Designing an antibody Fv against a DUF1905 domain-containing protein

How does an antibody grip a patch where aromatic rings, exposed backbone and charged side chains lie close together? Covering the rings can release ordered water, but any polar group buried along the way needs a new partner. This is the problem posed by a DUF1905 domain-containing protein from the Terrabacteria group.

Target: MTGDALEVTGEVWYWRGPAPYHFVTVPMPQAEEIREIAAEVTYGWGMIPVSGRLGATEFTTSLWPKDGGYVVPLKDAVRRAEQIDLDDTVTVHLTIAPRDR

Starting Fv: VH: QVQLVESGPALVKPTQTLTLTCSFSGFSLGFLFMAVSWIRQPPGKALEWLALISYLDAKTYSSSLKTRLTISKDTSKSQVVLTMTNMDPVDTATYYCARAIYDLEYDTFLFDLWGRGTLVTVSS VL: QPVLTQPPSASGTPGQRVTISCSGSSSNIGSGVDSWYQQVPGTAPKLLIYGDNKRPSGVPDRFSGSKSATSASLAISGLQSEDEADYYCAALDRSLGDVVVFGGGTKLTVL

Predicted starting complex, target first:
């Protein structure tokens, strides 16, 4: 909603497990921008807390490091609300939302 | 098919350092959201969480025991090692390694697979 | 000392409903109790309930969970003799840097 907004467009893919889940990959140019500020905003396992919007649905999550970049987890409630399936192309609007200052 | 196996059992003397190896198969710490954790249980007592190491090499430790604990991994060998210094008879327990999965819906760890445990006895 | 409090014991007769409580404080458990584990004596624990009320494959639907900000409850309906076990709640304590906390455990006896 405010500040450091990012727009991520990509195809939905599925990690088959263990811990299966749906994701969208952050494109490398944007991932490089995120990596430049990552040390100031990361927590836990190097995750980057974000607030997001997909279509009409708002949510919170964290960007997760993978293969030198980041992935956006798509929670079940968000996918159901926006009727999103595997291989769909989606646009996710993200704002970096650092935890506990 | 998926399993974790703790080394041991072990008998250690007071003040010695315990080293436990968890060998696992059917998954990898190269996989997303995977971690391995150590939990112990003294005879007749409650579960006590000790440490966790994630696929990203992030490490967390029990706040009361953190100065005595070191956790590390070798992803290529599918092994996680716990070292606990200055062992005391009160540390006698069954030590479990367990797979932890980070649950993205609830932002927490779930221990969905456990080893059978290994008895560590610290002589009195 | 665990910071999640459970009654040390609970009991019921076959066919009854039993509940097991777990309580902590918001400063110690962050987002609340996240999981329940069953331990049959002599065996390793197993994951029983997680999240709001989710069951892994193989856990019967007579096991259910509920939670509020600082407490949780495990319910077992249609109690059976094989439910005699120790039960542990668990939570992630974010105030201590994302450490895991288990409750003290509840020994369930089926009379």
């Amino acid at each position: 909603m405010t500040g450091d907004a990012l727009e991520v467009t990509g195809e939905v893919w599925y990690w088959r497990g263990p811990a299966p889940y749906h994701f969208v990959t952050v494109p490398m140019p944007q991932a490089e921008e995120i990596r430049e500020i990552a040390a100031e905003v990361t927590y836990g396992w190097g995750m980057i807390p974000v607030s997001g919007r997909l279509g009409a649905t708002e949510f919170t999550t964290s960007l997760w490091p993978k293969d030198g970049g980041y992935v956006v987890p798509l929670k079940d409630a968000v996918r159901r609300a926006e009727q999103i399936d595997l291989d769909d192309t989606v646009t996710v609007h993200l704002t970096i939302a650092p935890r506990d200052r | 098919q998926v399993q974790l196996v703790e080394s041991g059992p072990a008998l250690v003397k007071p003040t010695q350092t315990l080293t436990l190896t968890c060998s696992f198969s059917g998954f990898s710490l190269g996989f997303l959201f995977m971690a391995v954790s150590w939990i112990r249980q003294p005879p007749g007592k409650a579960l006590e969480w000790l440490a966790l190491i994630s696929y990203l090499d992030a490490k967390t430790y029990s706040s009361s025991l953190k100065t005595r604990l070191t956790i590390s991994k070798d992803t290529s060998k599918s092994q996680v090692v716990l070292t606990m210094t200055n062992m005391d008879p009160v540390d006698t327990a069954t030590y479990y390694c367990a797979r932890a999965i980070y649950d993205l819906e609830y932002d927490t760890f779930l221990f969905d697979l456990w080893g059978r445990g290994t008895l560590v006895t610290v002589s009195s | 000392q665990p910071v999640l409090t459970q009654p040390p014991s609970a009991s019921g007769t076959p066919g009854q409903r039993v509940t097991i409580s777990c309580s902590g404080s918001s400063s110690n458990i962050g987002s609340g109790v996240d999981s329940w584990y069953q331990q049959v004596p002599g065996t390793a624990p197993k994951l029983l309930i997680y999240g709001d009320n989710k069951r892994p494959s193989g856990v019967p639907d007579r096991f259910s969970g509920s939670k509020s900000a600082t407490s949780a409850s495990l319910a077992i309906s249609g109690l059976q003799s094989e439910d005699e076990a120790d039960y542990y709640c668990a939570a992630l304590d974010r105030s201590l840097g994302d450490v895991v906390v288990f409750g003290g455990g509840t020994k369930l006896t089926v009379l």

All structures and binding effects here are computed and would need confirming by experiment. Numbering is sequential along each chain, and antibody residues are marked heavy or light. Each step mutates the best design so far, initially the starting Fv, and is compared with it.

Step 1. Problem: Heavy Ile101 grazes target Pro18 and Ala19. Heavy Glu105 hydrogen-bonds to target Tyr21 and the Asp76 backbone, and lies against Lys75 and Asp76. Does heavy Ile101Trp/Glu105Gln render the binder less effective? Solution: Yes, it is predicted to be less effective, and is dropped. The tryptophan rests on target Pro18. The glutamine keeps the backbone bond but loses the Tyr21 bond and the Lys75 contact. An amide may be a poorer partner for the tyrosine hydroxyl, though the bulky tryptophan could also be responsible.

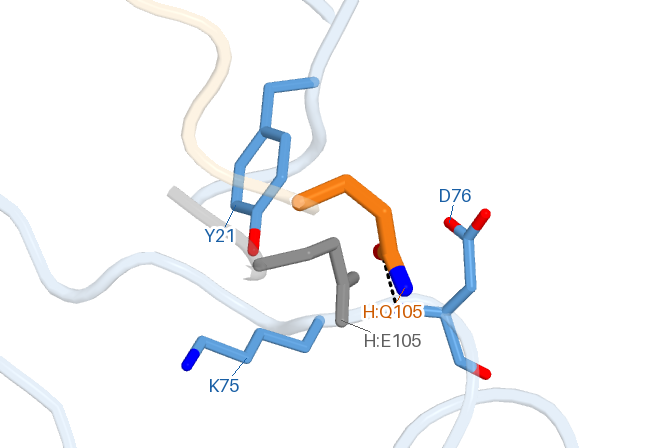
Heavy Glu105Gln near target Tyr21, Lys75 and Asp76, with the old side chain gray, the new one orange and the target blue. The close-ups each come from a single predicted structure, whose polar contacts are dashed; the discussion ignores those that don't recur across predictions.

Step 2. Problem: Heavy Glu105 reaches target Tyr21, Lys75 and Asp76, while heavy Phe109 lies against target Trp45. Gain, loss or no change from heavy Glu105Asp/Phe109Trp? Solution: A predicted loss, so neither is kept. The shorter aspartate preserves both hydrogen bonds but stops packing against target Lys75 and Asp76, and its charge sits near that of Asp76. The tryptophan still meets Trp45, but heavy Ala35 and Tyr55 no longer do. Repulsion or crowding could be the cause.

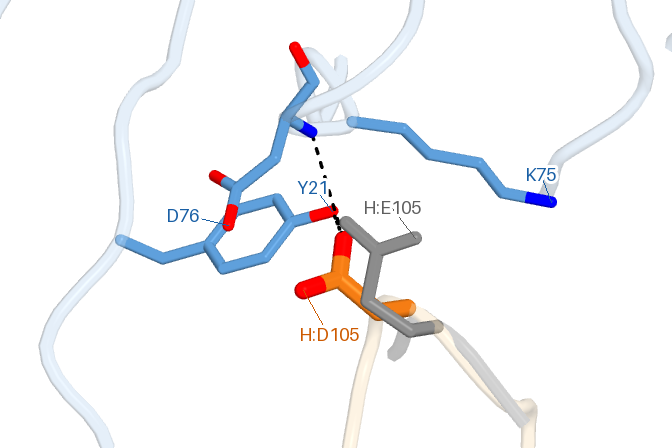
Heavy Glu105Asp beside target Tyr21, Lys75 and Asp76.

Step 3. Problem: Heavy Leu32 in CDR-H1 touches target Trp15, Phe23 and Lys66, and heavy Tyr102 in CDR-H3 touches target Trp45 and Trp64. Explain what heavy Leu32Val/Tyr102His does to binding. Solution: It impairs predicted binding and is discarded. The valine shifts to target Trp64 and Pro65. The histidine keeps the tyrosine's partners and adds Met47, while heavy Tyr55 leaves both tryptophans. Smaller side chains may cover this aromatic surface less well, but their effects cannot be separated.

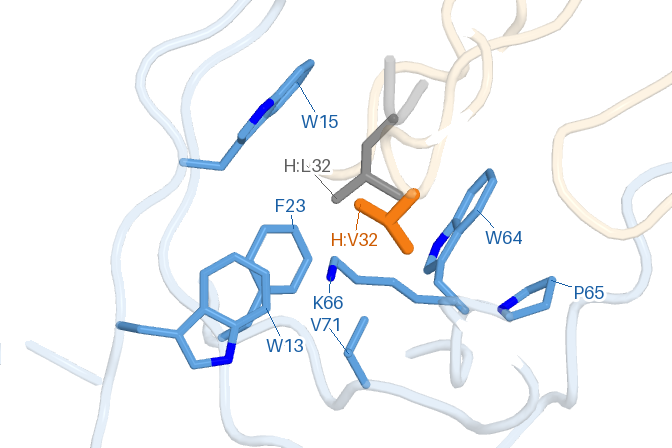
Heavy Leu32Val among target Trp15, Phe23, Trp64, Pro65 and Lys66.

Step 4. Problem: Heavy Phe27 has no lasting target contact, and heavy Arg99 only brushes target Pro18. Predict the consequence of heavy Phe27Pro/Arg99Asp for target engagement. Solution: Probably much weaker engagement; the variant is dropped. No reliable bound arrangement emerges, so contacts cannot explain the result. These positions commonly support the heavy-chain loops, which a proline or a charge reversal could distort.

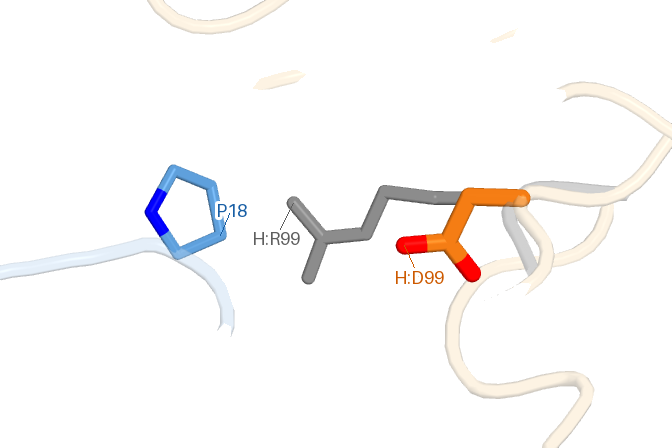
Heavy Arg99Asp near target Pro18, with the variant laid onto the earlier design's pose.

Step 5. Problem: Heavy Leu104 sits among target Tyr21, Phe23, Trp64 and Pro73. Light Asp98 in CDR-L3 skims target Gly44 and Arg99. Does heavy Leu104Phe/light Asp98Leu make the binder stickier? Solution: Yes, stickier in the model, and both mutations are carried forward. The phenylalanine keeps the same partners, plausibly filling their aromatic pocket more fully. The new leucine settles on target Gly44, and light Arg94 is no longer close to the like-charged target Arg99. Either mutation could supply the gain.

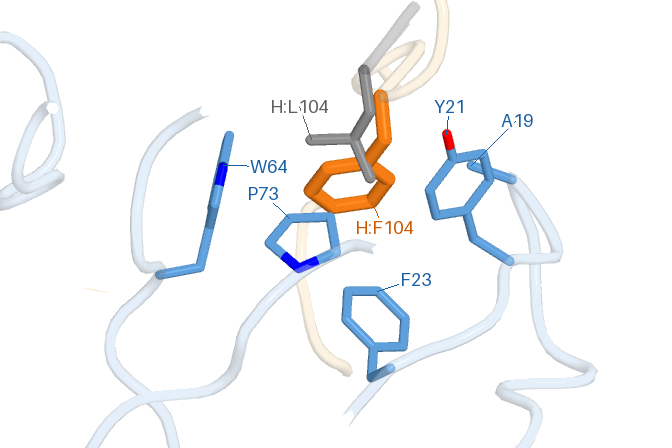
Heavy Leu104Phe among target Tyr21, Phe23, Trp64 and Pro73.

Step 6. Problem: Heavy Leu56 in CDR-H2 rests on target Pro65, and heavy Phe104 occupies the aromatic pocket. Describe the binding consequence of heavy Leu56Glu/Phe104Leu. Solution: Decline, by prediction, so the pair is rejected. Both positions keep their partners, leaving the contacts with little to explain. Leucine may fill the pocket less snugly, or glutamate may suit the nonpolar proline ring poorly.

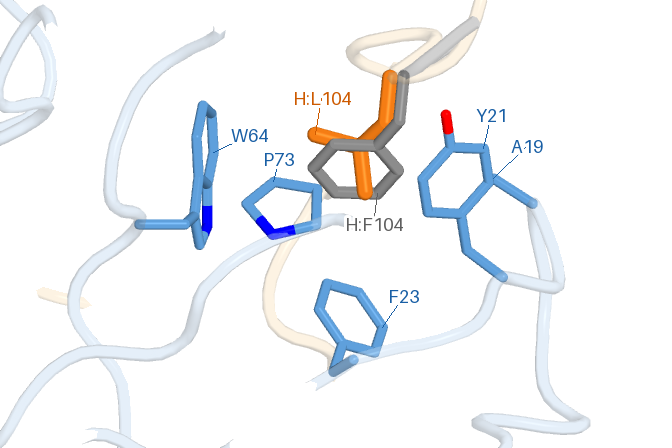
Heavy Phe104Leu among target Tyr21, Phe23, Trp64 and Pro73.

Step 7. Problem: Beside heavy Phe104 in its pocket, heavy Glu105 bonds to target Tyr21 and the Asp76 backbone, despite the negative charge of Asp76. Does heavy Phe104Leu/Glu105Arg render the binder less effective? Solution: Yes, far less effective in the prediction, and it is dropped. The leucine stays in the pocket, but the arginine merely leans on target Tyr21, forming no salt bridge to Asp76. Both hydrogen bonds vanish, as does a salt bridge from heavy Asp107 to target Lys75. Accepting hydrogen bonds seems to matter more here than opposing the nearest charge.

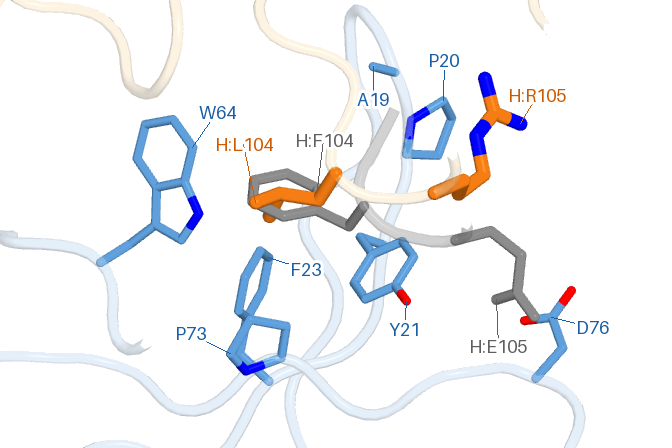
Heavy Phe104Leu/Glu105Arg with target Tyr21, Phe23, Trp64, Pro73 and Asp76.

Step 8. Problem: Heavy Leu32 now touches target Trp15 and Lys66, and light Leu98 touches target Gly44. Gain, loss or no change from heavy Leu32Ile/light Leu98Ile? Solution: Essentially no predicted change, and the leucines stay. Heavy Ile32 has no persistent contact, while light Ile98 moves to target Tyr43. Perhaps heavy Leu32 contributes little, or the two shifts offset each other.

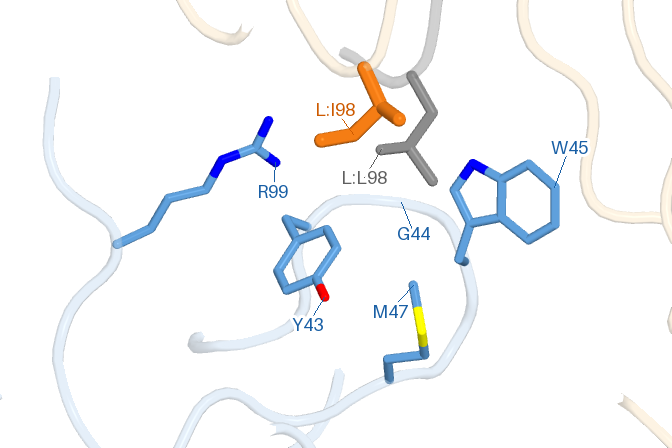
Light Leu98Ile near target Tyr43, Gly44 and Trp45.

Step 9. Problem: Heavy Tyr102 lies against target Trp64, which also lines the pocket holding heavy Phe104. Explain what heavy Tyr102Arg/Phe104Leu does to binding. Solution: It severely impairs predicted binding and is discarded. The model finds no dependable placement for the antibody. Leucine at heavy 104 has docked in other designs, so suspicion falls on the arginine, whose charge may be costly to bury here.

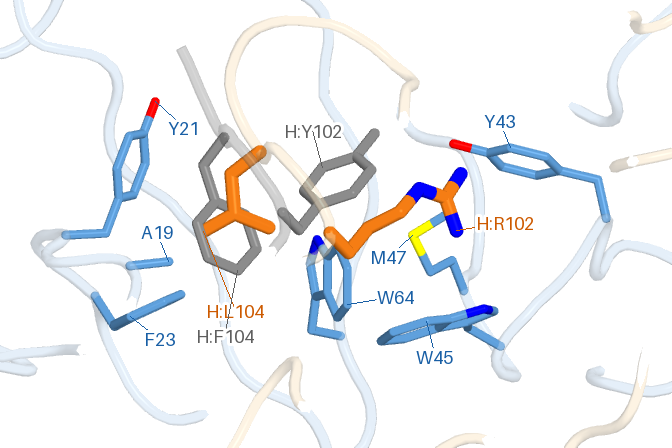
Heavy Tyr102Arg/Phe104Leu with target Tyr21, Phe23, Trp45 and Trp64.

Step 10. Problem: Heavy Tyr102 contacts target Trp64, and heavy Glu105 bonds to target Tyr21 and the Asp76 backbone. Predict the consequence of heavy Tyr102Leu/Glu105Ile for target engagement. Solution: Probably much weaker engagement, so neither is kept. The bound geometry is too uncertain to read contacts from. Removing a ring and a hydrogen-bond acceptor together may leave CDR-H3 poorly anchored.

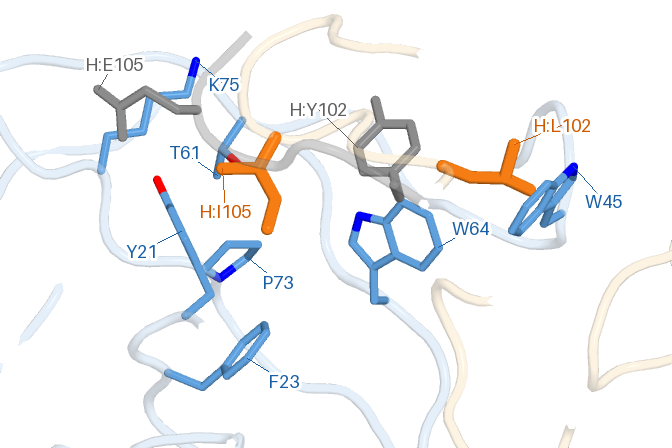
Heavy Tyr102Leu/Glu105Ile near target Tyr21, Trp64 and Lys75, with the variant laid onto the earlier design's pose.

Step 11. Problem: In CDR-H1, heavy Phe31 touches target Trp15, and heavy Phe33 touches target Trp15, Phe23, Trp64 and Val71. Does heavy Phe31Tyr/Phe33Asn make the binder stickier? Solution: Yes, it is predicted to be stickier, and both are carried forward. The tyrosine extends across target Trp15, Gly17 and Pro18. The asparagine retains Trp15 and Trp64 and hydrogen-bonds to the Pro18 backbone. Heavy Ile101 now packs against target Pro18, and heavy Phe104 reaches Trp15. Together, the changes apparently fit this target loop well enough to outweigh losing a ring.

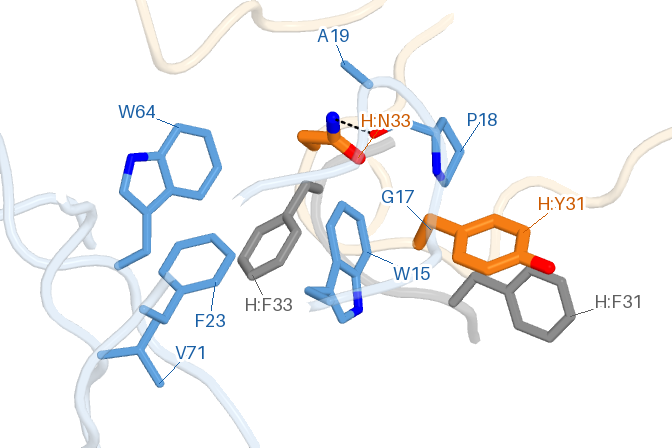
Heavy Phe31Tyr/Phe33Asn with target Trp15, Gly17, Pro18 and Trp64.

Step 12. Problem: Heavy Thr60 grazes target Trp45, and heavy Phe109 packs against it. Describe the binding consequence of heavy Thr60Asp/Phe109Leu. Solution: None, as far as the model can tell, and the pair is not adopted. The aspartate remains peripheral, near target Gly44 and Trp45, and the leucine still meets Trp45. Nonpolar cover may suffice there without a ring.

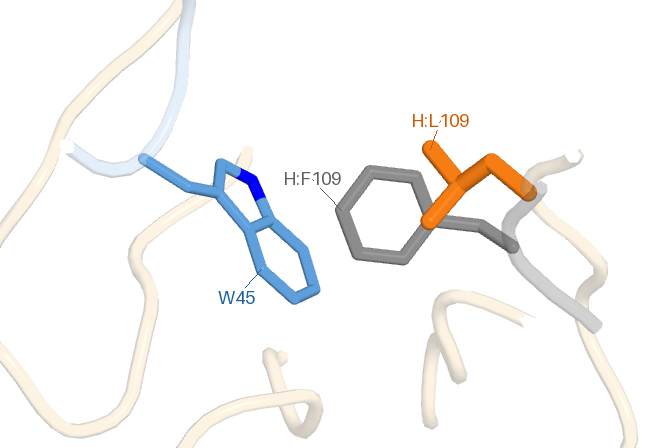
Heavy Phe109Leu beside target Trp45.

Step 13. Problem: Heavy Leu32 touches target Trp15, Trp64 and Lys66, while light Leu96 has no regular target contact. Does heavy Leu32Phe/light Leu96Ser render the binder less effective? Solution: No, it is predicted to be more effective, and both are carried forward. The phenylalanine keeps those partners and adds target Phe23 and Val71, which heavy Phe33 once covered. The serine stays clear of the target. Fuller packing by the ring is the likelier explanation, though an indirect effect of the serine remains possible.

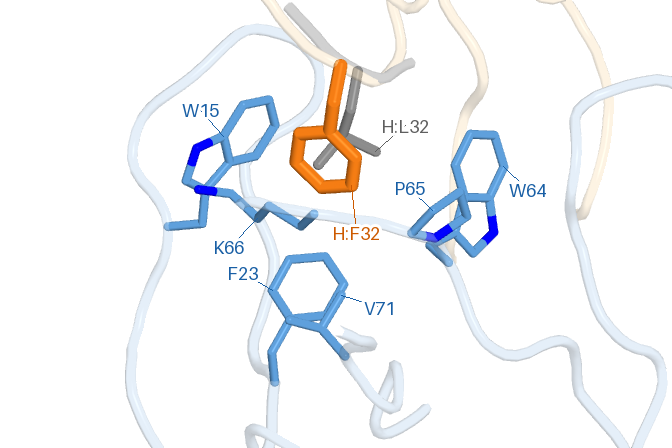
Heavy Leu32Phe among target Trp15, Phe23, Trp64, Lys66 and Val71.

Step 14. Problem: Heavy Ile101 rests on target Pro18, and light Leu98 now lies against target Tyr43 and Met47. Gain, loss or no change from heavy Ile101Ser/light Leu98Ile? Solution: A computed loss, so both are dropped. The serine leaves target Pro18, and heavy Asn33 loses its backbone bond there. The isoleucine keeps only Tyr43. Since light Leu98Ile was tolerated in step 8, the serine is the stronger suspect.

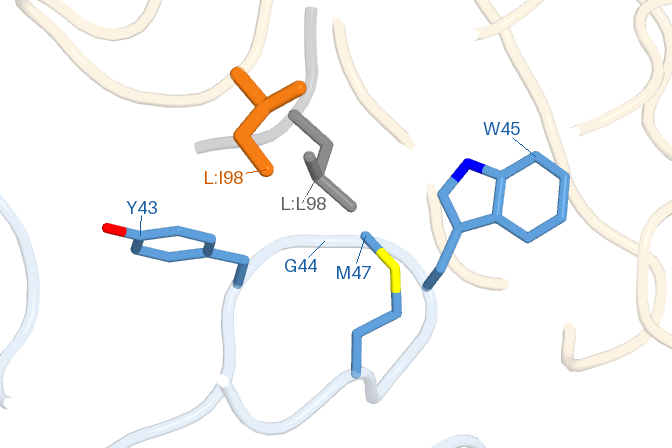
Light Leu98Ile near target Tyr43 and Met47.

Step 15. Problem: Heavy Ala58 contacts target Trp45, and light Arg94 brushes target Tyr43. Explain what heavy Ala58Asn/light Arg94Thr does to binding. Solution: It leaves predicted binding about unchanged and is not retained. The asparagine still touches target Trp45, and the threonine packs against Tyr43. Both positions appear to tolerate a modest polar side chain.

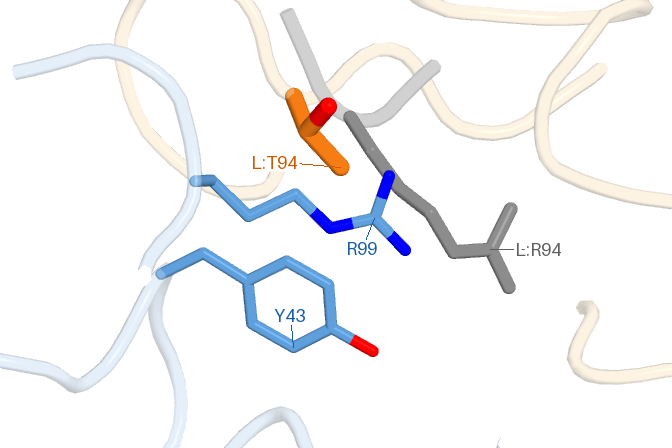
Light Arg94Thr near target Tyr43 and Arg99.

Step 16. Problem: Heavy Leu56 rests on target Pro65, and heavy Asp107 forms a salt bridge with target Lys75. Predict the consequence of heavy Leu56Glu/Asp107Glu for target engagement. Solution: Probably no real change, and the best design so far stands. Heavy Glu56 only grazes target Pro65, while heavy Glu107 keeps the bridge and packs against Lys75. Unless these effects cancel, the decline in step 6 probably owed more to heavy Phe104Leu.

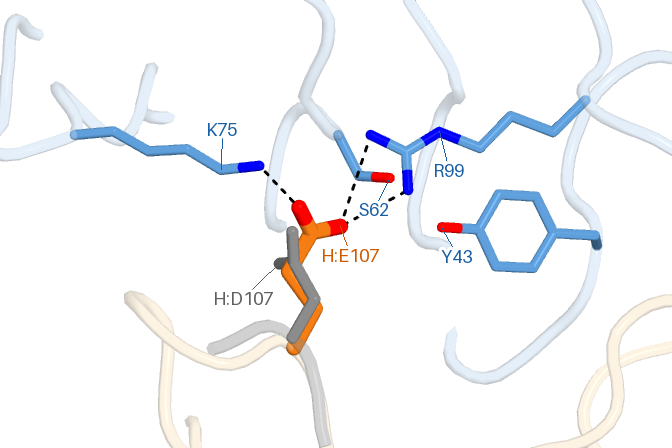
Heavy Asp107Glu near target Tyr43, Lys75 and Arg99.

Step 17. Problem: Heavy Phe32 spans target Trp15, Phe23, Trp64, Lys66 and Val71, and heavy Tyr102 also meets Trp64. Does heavy Phe32Pro/Tyr102Met make the binder stickier? Solution: No, it is predicted to be far less sticky, and is discarded. The proline keeps only target Trp64, while the methionine touches Met47 and Trp64. Heavy Tyr31 and Asn33 lose their hold on target Pro18, suggesting that proline reshapes CDR-H1. Losing the tyrosine ring may add to the cost.

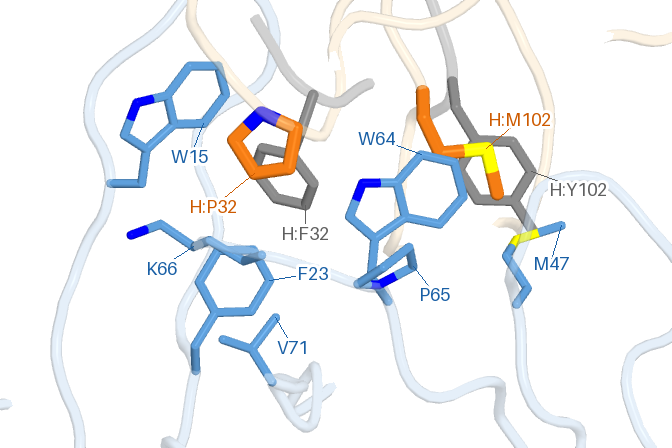
Heavy Phe32Pro/Tyr102Met with target Trp15, Phe23, Met47 and Trp64.

Step 18. Problem: Heavy Phe32 covers the aromatic patch beside target Lys66, and heavy Glu105 bonds to target Tyr21 and the Asp76 backbone. Describe the binding consequence of heavy Phe32Glu/Glu105Leu. Solution: Decline, and the predicted drop is large, so neither is kept. Heavy Glu32 gains a salt bridge to target Lys66 and a bond to the Asp67 backbone, but abandons the rings and nears the Asp67 charge. The leucine makes neither hydrogen bond, and heavy Asp107 loses target Lys75. The new polar contacts apparently cannot repay these losses.

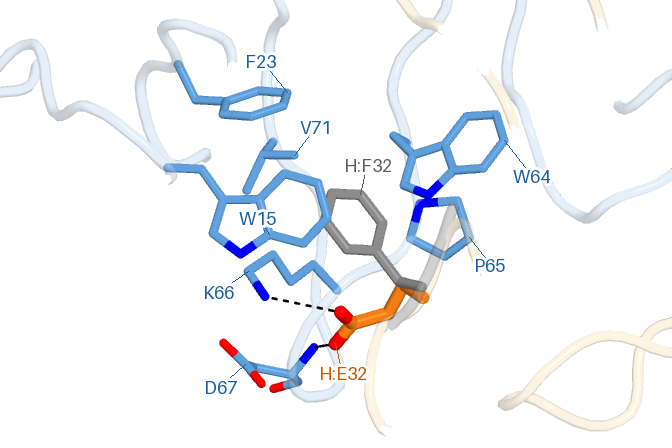
Heavy Phe32Glu with target Trp15, Phe23, Trp64, Lys66 and Asp67.

The best design overall comes from step 13 and carries heavy Phe31Tyr/Leu32Phe/Phe33Asn/Leu104Phe and light Leu96Ser/Asp98Leu. It is predicted to bind far better than the start, with a confidently modelled interface.

Final Fv: VH: QVQLVESGPALVKPTQTLTLTCSFSGFSLGYFNMAVSWIRQPPGKALEWLALISYLDAKTYSSSLKTRLTISKDTSKSQVVLTMTNMDPVDTATYYCARAIYDFEYDTFLFDLWGRGTLVTVSS VL: QPVLTQPPSASGTPGQRVTISCSGSSSNIGSGVDSWYQQVPGTAPKLLIYGDNKRPSGVPDRFSGSKSATSASLAISGLQSEDEADYYCAALDRSSGLVVVFGGGTKLTVL

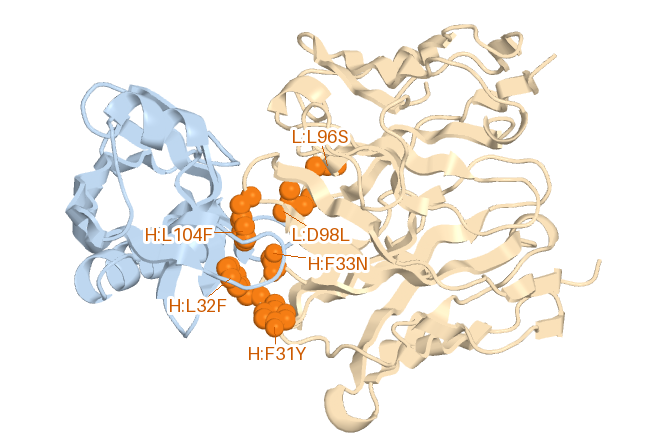
The final complex, with the target pale blue, the binder pale orange and side chains that differ from the start as orange spheres.

What does this target want? The predictions favor aromatic rings at heavy 32, 102 and 104, covering the surface around target Trp15, Tyr21, Phe23 and Trp64. At the target Pro18 loop, they favor heavy Tyr31 and Ile101 for packing and a small polar heavy Asn33 for the backbone bond. They favor glutamate at heavy 105, bonding to target Tyr21 and the Asp76 backbone, and either acid at heavy 107 for target Lys75. Nonpolar side chains suit heavy 109, against target Trp45, and light 98, against target Tyr43 and Met47. Heavy 56, 58 and 60 and light 94 look more tolerant.

Because mutations came in pairs, each preference is an inference. The predictions argue against replacing heavy Tyr102 or Glu105, putting proline or an acid at heavy 32, and disturbing heavy Phe27 and Arg99 together, even though these two hardly touch the target.